The binder covers a patch of helices, loops and one strand on a CRISPR-associated protein from an Ignavibacteriota bacterium, whose sequence here may be a single domain. The patch mixes hydrophobic, polar and acidic side chains.

Target: MLINISNNHSSSWQTNQLEMAINKYESIVDFDFPRIDPILSEDEINEISEDYYIKIIPYFSNADRFNAVHLMAEPTFTFCLVSKLLKKGIEVISSTTKGEIKNTKEEGEIEFVKFRKYSNF

Starting nanobody: QVQLVESGGGLVQAGGTLKLSCAASGSTSSIILMAWYRQAPGKQRELVASIRKGGKTDYADSVKGRFTISKDNAENTLYLRMNSLKPEDTAVYYCKAITREPRITNPYWGQGTQVTVSS

The two are predicted to dock like this:
């Protein structure tokens, strides 16, 4: 089971990204993207991350599968939620891309490369 | 919610042609991608070709220019036309569908059809 918390729902992913995720995690659940208001305090960021954490945990009751969270969001929220998930032994991943937008508007120039784990070495 | 039934496998001589079919039934309107995979003895299952709901296709380098994926939307049937077959194309070929329901993306697999290419 892969829980996706990112700007793009899994239905919009490039074919290689979608197939790679399905082949490893089998199913994908898209969560609402967190809108992090710039005026929020550190305590409010922690509350939002805790709300996401509580909603994530029930999806991982089946330990027979590879379970992970794909997380690409505002940095302070991301750090808070990654920290909670890693403390519970839940894998957290991000996506890497290549093909920079060089004075162009076209998203089709960005290509998915791989998933990369969040690690606290 | 989606059932996939492959057909058209068999024995064929090297250089020959074969056409695989995969009939999809059930919640077929939820399909966003269909694909052919293959697994040769002692090897991992590999992607052969895929087609998105919008018609975009992708091919493995080993089959590019020889194989053609297509879909008949009216009959919900996926095809793989295999030309210039080689002994290394010998495998069990699997049909796959990826479905999208609100917020949930799931795979479904057929049971496979054997393709054997003799030299």

All structures and binding effects described here are computational predictions, not measurements. Numbering is sequential along each chain and follows no antibody scheme. Each candidate makes substitutions in the binder and is compared with the reference, the best design up to that point.

## Candidate 1

Problem: Binder Ile98, in CDR3, rests against target Leu18 and Ile22. What does I98V do?

Solution: Computed binding goes down. Valine only grazes target Leu18 and Glu19, and binder Tyr37 stops packing against Glu19. The shorter side chain probably underfills this hydrophobic spot.

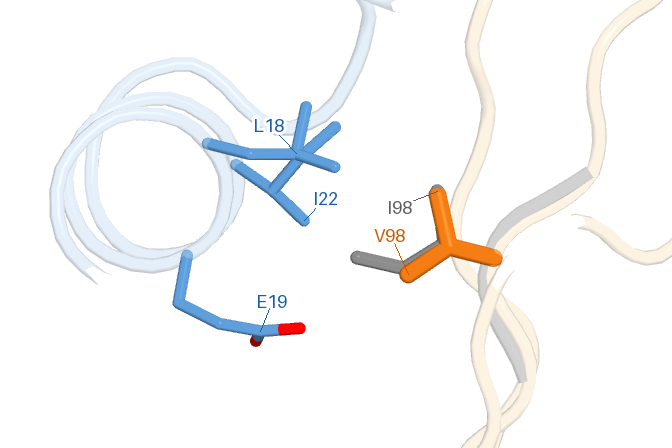
I98V near target Leu18, Glu19 and Ile22, with the old side chain gray, the new one orange and target residues blue. Each close-up shows one of several predicted models, with close polar atoms joined by dashes; the text counts only contacts that most of the models share.

## Candidate 2

Problem: Binder Thr105, in CDR3, hydrogen-bonds to target Ser10 and pairs backbone to backbone with Ile28. How does T105M fare?

Solution: It is far inferior by the score, and no reliable pose emerges. Methionine lacks the hydroxyl and may be too long to fit beside the strand.

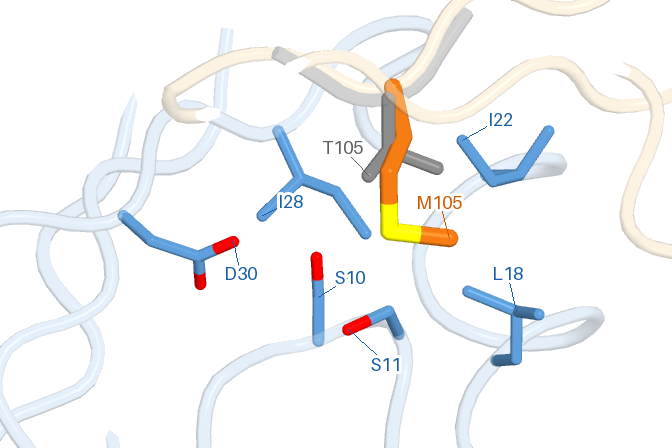
T105M laid onto the reference pose, near target Ser10, Ile28 and Asp30.

## Candidate 3

Problem: Binder Arg52, in CDR2, hydrogen-bonds to target Thr15 and the backbone of Ser11 and Trp13. Binder Lys96, in CDR3, forms a salt bridge with target Glu19 and a hydrogen bond with Asn23. What follows from R52H with K96Y?

Solution: Computed binding drops sharply, and the binder's placement becomes uncertain. Losing long, positive hydrogen-bond donors is a plausible cause, but the two effects cannot be separated.

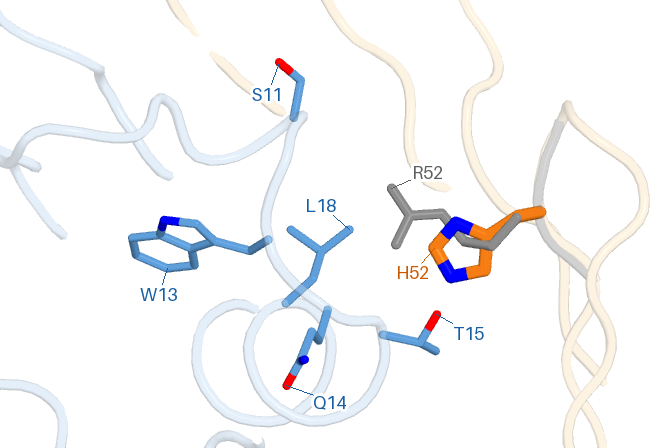
R52H laid onto the reference pose, near target Ser11, Trp13 and Thr15.

## Candidate 4

Problem: Binder Arg103, in CDR3, lies against target His9 and Asp30, pairs with the Asp30 backbone and forms a salt bridge with Asp32. What happens with R103N?

Solution: Computed binding is about level, and the reference stays. Asparagine keeps only the backbone bond, suggesting that arginine's side-chain contacts add little.

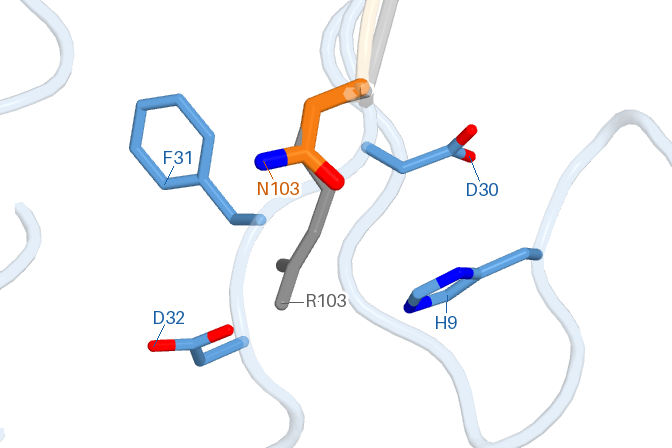
R103N near target His9, Asp30 and Asp32.

## Candidate 5

Problem: R52Y puts an aromatic ring where binder Arg52 bonds to target Ser11, Trp13 and Thr15. What is the effect?

Solution: Computed binding falls steeply, with no dependable pose. Tyrosine probably cannot reproduce arginine's spread of hydrogen bonds.

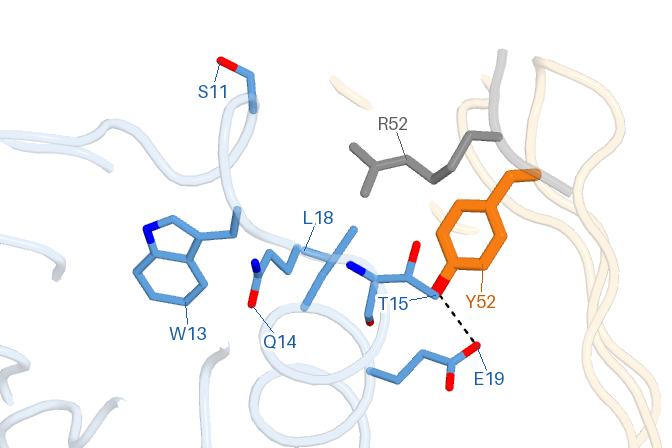
R52Y near target Ser11, Trp13 and Thr15.

## Candidate 6

Problem: R103K keeps the charge of binder Arg103, which meets target His9, Asp30 and Asp32. How does it compare?

Solution: The score hardly moves, so the reference stands. Lysine retains the Asp30 backbone bond and the Asp32 salt bridge but loses the packing. Since asparagine does about as well, the salt bridge appears optional.

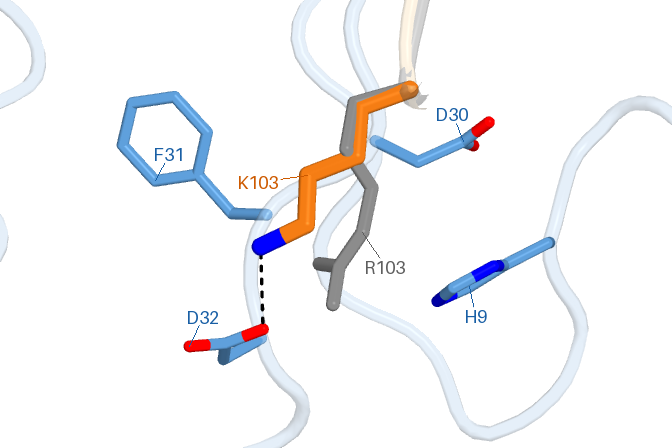
R103K near target His9, Asp30 and Asp32.

## Candidate 7

Problem: R52D reverses the charge of binder Arg52, the partner of target Ser11, Trp13 and Thr15. Where does computed binding go?

Solution: It goes down a long way. Aspartate makes no lasting target contact, and binder Leu33 packs against target Glu19 while binder Tyr37 ceases to. A short carboxylate cannot donate hydrogen bonds to backbone carbonyls, which is probably arginine's role.

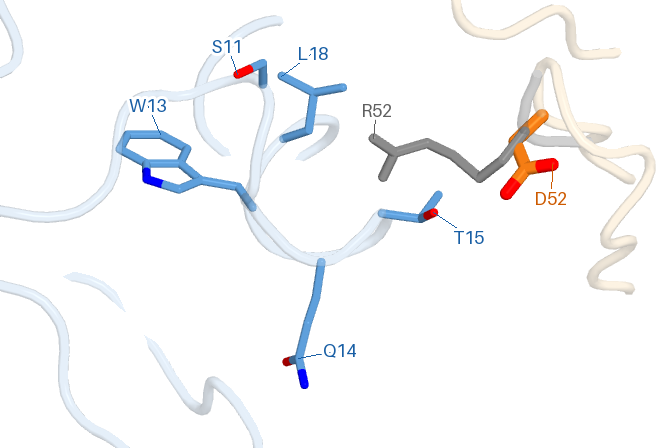
R52D near target Ser11, Trp13 and Thr15.

## Candidate 8

Problem: In CDR2, binder Ser50 brushes target Thr15 and Glu19, and binder Asp58 brushes Thr15. What do S50T and D58G do together?

Solution: Computed binding goes up, and this becomes the reference. Binder Thr50 packs against target Thr15, while Gly58 has no stable contact. Elsewhere, binder Arg100 gains a hydrogen bond to target His9, and binder Tyr37 loses its packing on Glu19. The added methyl may help, as may removing an acid near an acidic surface, but neither substitution is tested alone.

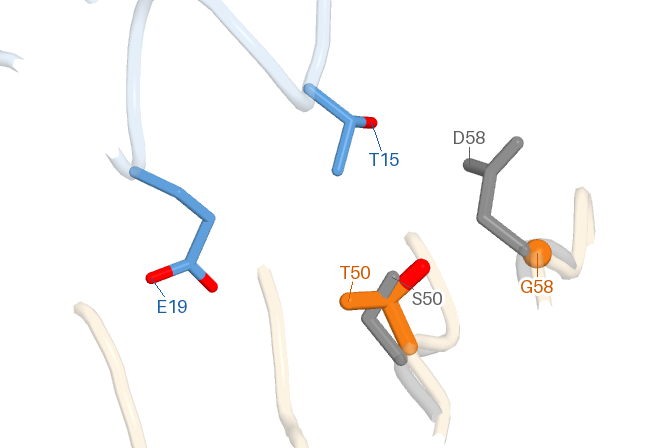
S50T and D58G near target Thr15 and Glu19.

## Candidate 9

Problem: Binder Arg103 touches target His9, Asp30 and Asp32. What does R103D bring?

Solution: The candidate is far inferior by the score and has no trustworthy pose. Because similarly sized asparagine is tolerated, repulsion from the target's two aspartates is the likely cause.

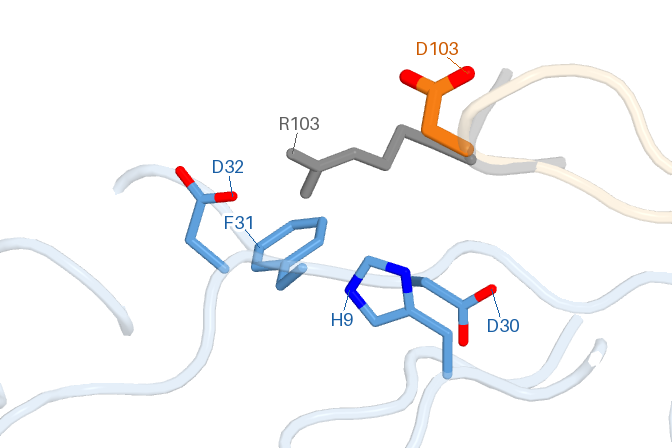
R103D laid onto the reference pose, near target His9, Asp30 and Asp32.

## Candidate 10

Problem: Binder Asn106, in CDR3, hydrogen-bonds to target Ser27. How does N106T fare?

Solution: Computed binding is essentially unchanged, and the reference is kept. Threonine holds no regular contact with the target, so the lost bond seems to matter little.

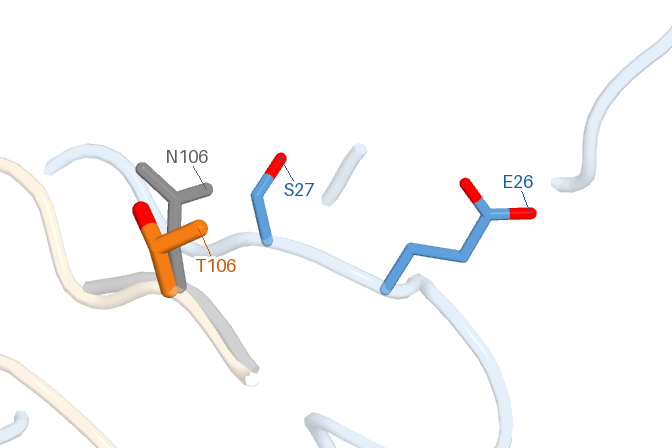
N106T near target Glu26 and Ser27.

## Candidate 11

Problem: Binder Arg100, in CDR3, hydrogen-bonds to target His9 and Ser10, rests on Ser11 and forms a salt bridge with Asp30. Binder Thr105 bonds to target Ser10 and Ile28. What comes of R100D with T105D?

Solution: Computed binding plunges, and the model cannot place the binder with confidence. Both new carboxylates would lie near target Asp30 and may be repelled, though their shares are unknown.

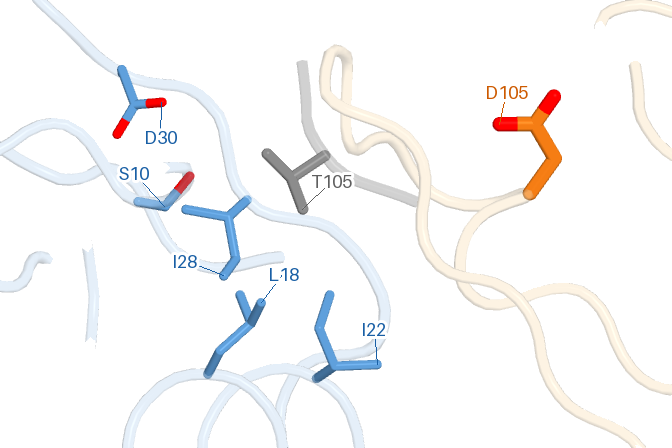
T105D laid onto the reference pose, near target Ser10, Ile28 and Asp30.

## Candidate 12

Problem: R100Y replaces binder Arg100, which contacts target His9, Ser10, Ser11 and Asp30. What is the result?

Solution: The candidate is superior by the score and becomes the reference. Tyrosine hydrogen-bonds to target His9 and Asp30 and still rests on Ser11, while binder Thr105 gains packing against target Ile22 and Ile28. A rigid ring with a hydroxyl may seat the loop more snugly, without needing a positive charge.

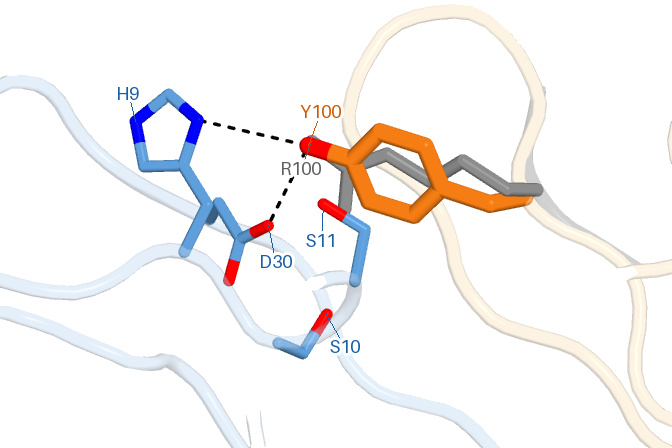
R100Y near target His9, Ser10, Ser11 and Asp30.

## Candidate 13

Problem: Binder Leu33, in CDR1, packs against target Thr15, and binder Ile104, in CDR3, skims target Ile28 and Val29. What do L33F and I104L do?

Solution: Computed binding goes down. Phenylalanine reaches target Glu19 as well as Thr15, and leucine skims the same residues as before. These contacts do not explain the decline, which could stem from either substitution.

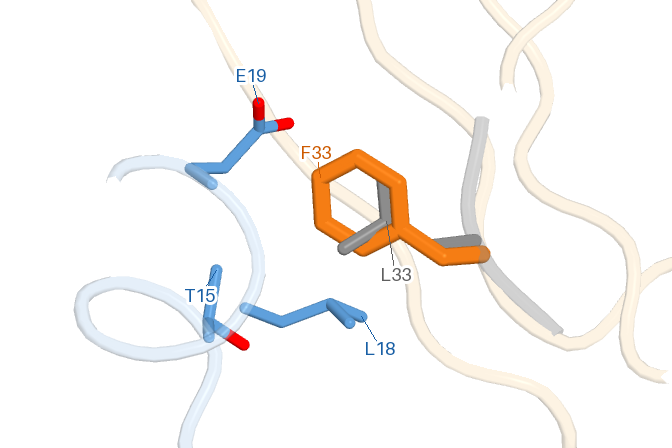
L33F near target Thr15, Leu18 and Glu19.

## Candidate 14

Problem: Binder Leu33 sits on target Thr15, and binder Arg103 meets target His9, Asp30 and Asp32. How does L33G with R103Q compare?

Solution: It is much inferior by the score, with no convincing pose. The tolerance of asparagine at binder position 103 casts suspicion on the loss of leucine's packing, but this pair cannot establish that.

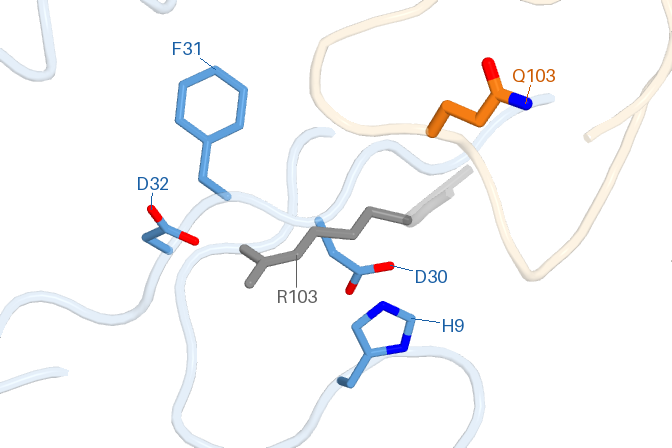
R103Q near target His9, Asp30 and Asp32.

## Candidate 15

Problem: Binder Ile98 rests against target Leu18 and Ile22, while binder Asn106 now only grazes target Glu26 and Ser27. What happens with I98F and N106F?

Solution: Computed binding declines. Binder Phe98 packs against target Leu18, Glu19 and Ile22, and binder Phe106 against Ser27. However, binder Tyr37 and Lys96 lose their hydrogen bonds to target Asn23, and binder Arg52 loses its bond to Thr15. Bulk from either ring may displace these polar partners.

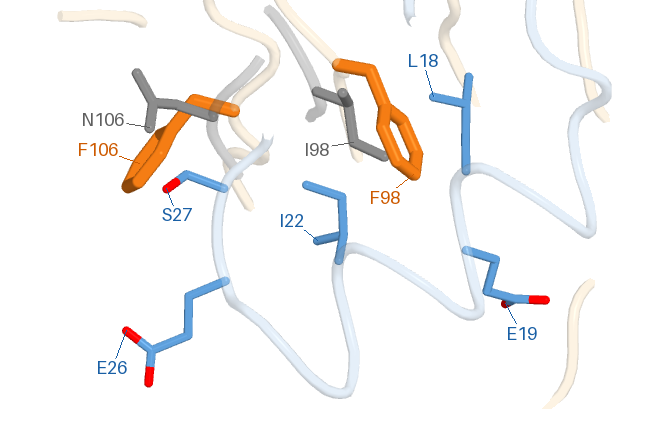
I98F and N106F near target Leu18, Glu19, Ile22, Glu26 and Ser27.

## Candidate 16

Problem: Binder Pro102, in CDR3, has no persistent contact with the target. What does P102E do?

Solution: Computed binding goes up, making this the reference. Glutamate also stays clear of the target, and binder Arg103 stops packing against target His9. The contacts do not account for the gain, although a change in the loop's shape or flexibility might.

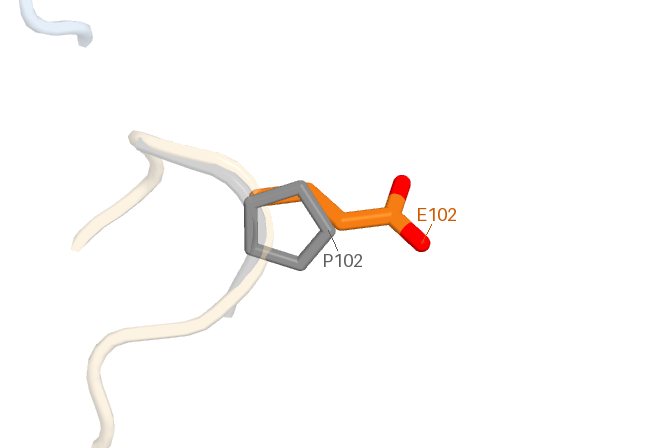
P102E, with no target residue close enough to be drawn.

## Candidate 17

Problem: Binder Arg52 still bonds to target Thr15 and the backbone of Ser11 and Trp13. How does R52Y fare in the current reference?

Solution: Computed binding again falls sharply. Tyrosine packs against target Thr15 and hydrogen-bonds to it, including its backbone, but the bonds to Ser11 and Trp13 vanish. Binder Leu33 and Thr50 lose their packing on Thr15, and binder Lys96 its bond to target Asn23. The ring seems to displace its neighbours without doing arginine's job.

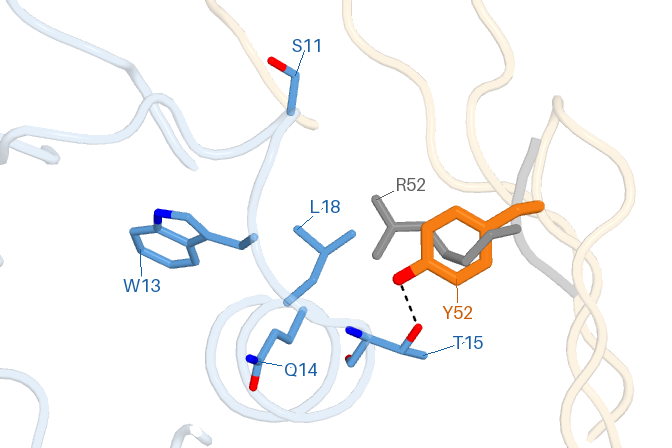
R52Y near target Ser11, Trp13 and Thr15.

## Candidate 18

Problem: Binder Asn106 lightly brushes target Glu26 and Ser27. What does N106T do in this setting?

Solution: The two designs are about even by the score, and the reference remains. Threonine makes no sustained contact, consistent with a peripheral position.

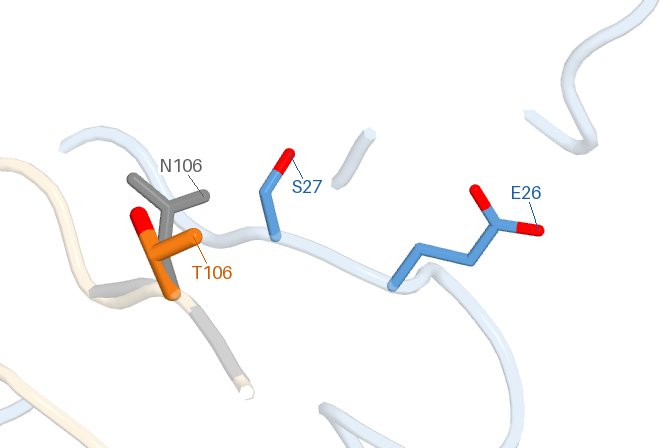
N106T near target Glu26 and Ser27.

## What the target wants

The best design is candidate 16, which carries S50T, D58G, R100Y and P102E. Its computed binding is far above that of the start, and its interface is predicted with confidence.

Final nanobody: QVQLVESGGGLVQAGGTLKLSCAASGSTSSIILMAWYRQAPGKQRELVATIRKGGKTGYADSVKGRFTISKDNAENTLYLRMNSLKPEDTAVYYCKAITYEERITNPYWGQGTQVTVSS

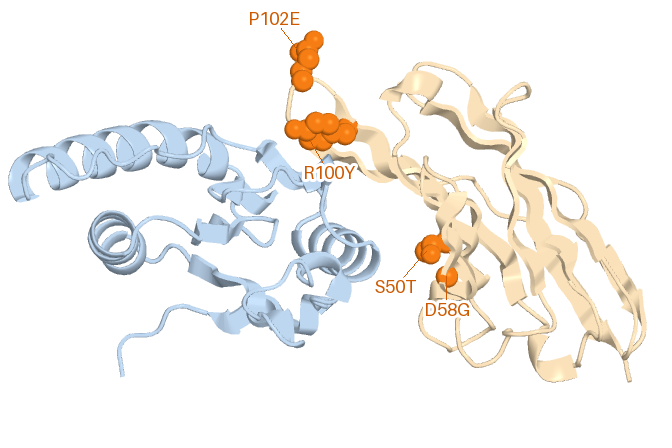
The final complex, with the target pale blue, the binder pale orange and side chains that differ from the start as orange spheres.

Along the target's helical face, the predictions favor arginine at binder position 52, whose reach and hydrogen-bond donors suit Ser11, Trp13 and Thr15. They favor moderately sized side chains for packing: binder Leu33 and Thr50 on target Thr15, and binder Ile98 on target Leu18 and Ile22. Thr50 is supported only together with Gly58. Binder Lys96 and framework Tyr37 supply polar partners for target Glu19 and Asn23, though neither is tested alone.

Near the target's strand, the predictions favor binder Tyr100, bonding to target His9 and Asp30, and the small, hydroxyl-bearing binder Thr105, which meets target Ser10 and Ile28. Binder position 103 pairs with the Asp30 backbone and accepts arginine, lysine or asparagine. Position 106 accepts asparagine or threonine, and glutamate is favored over proline at 102, away from the target.

The predictions argue against replacing binder Arg52, shortening Ile98, putting methionine at 105 or placing an acid beside target Asp30 and Asp32. Extra bulk also calls for caution, since the candidates that add phenylalanine touch more of the target yet have lower computed binding.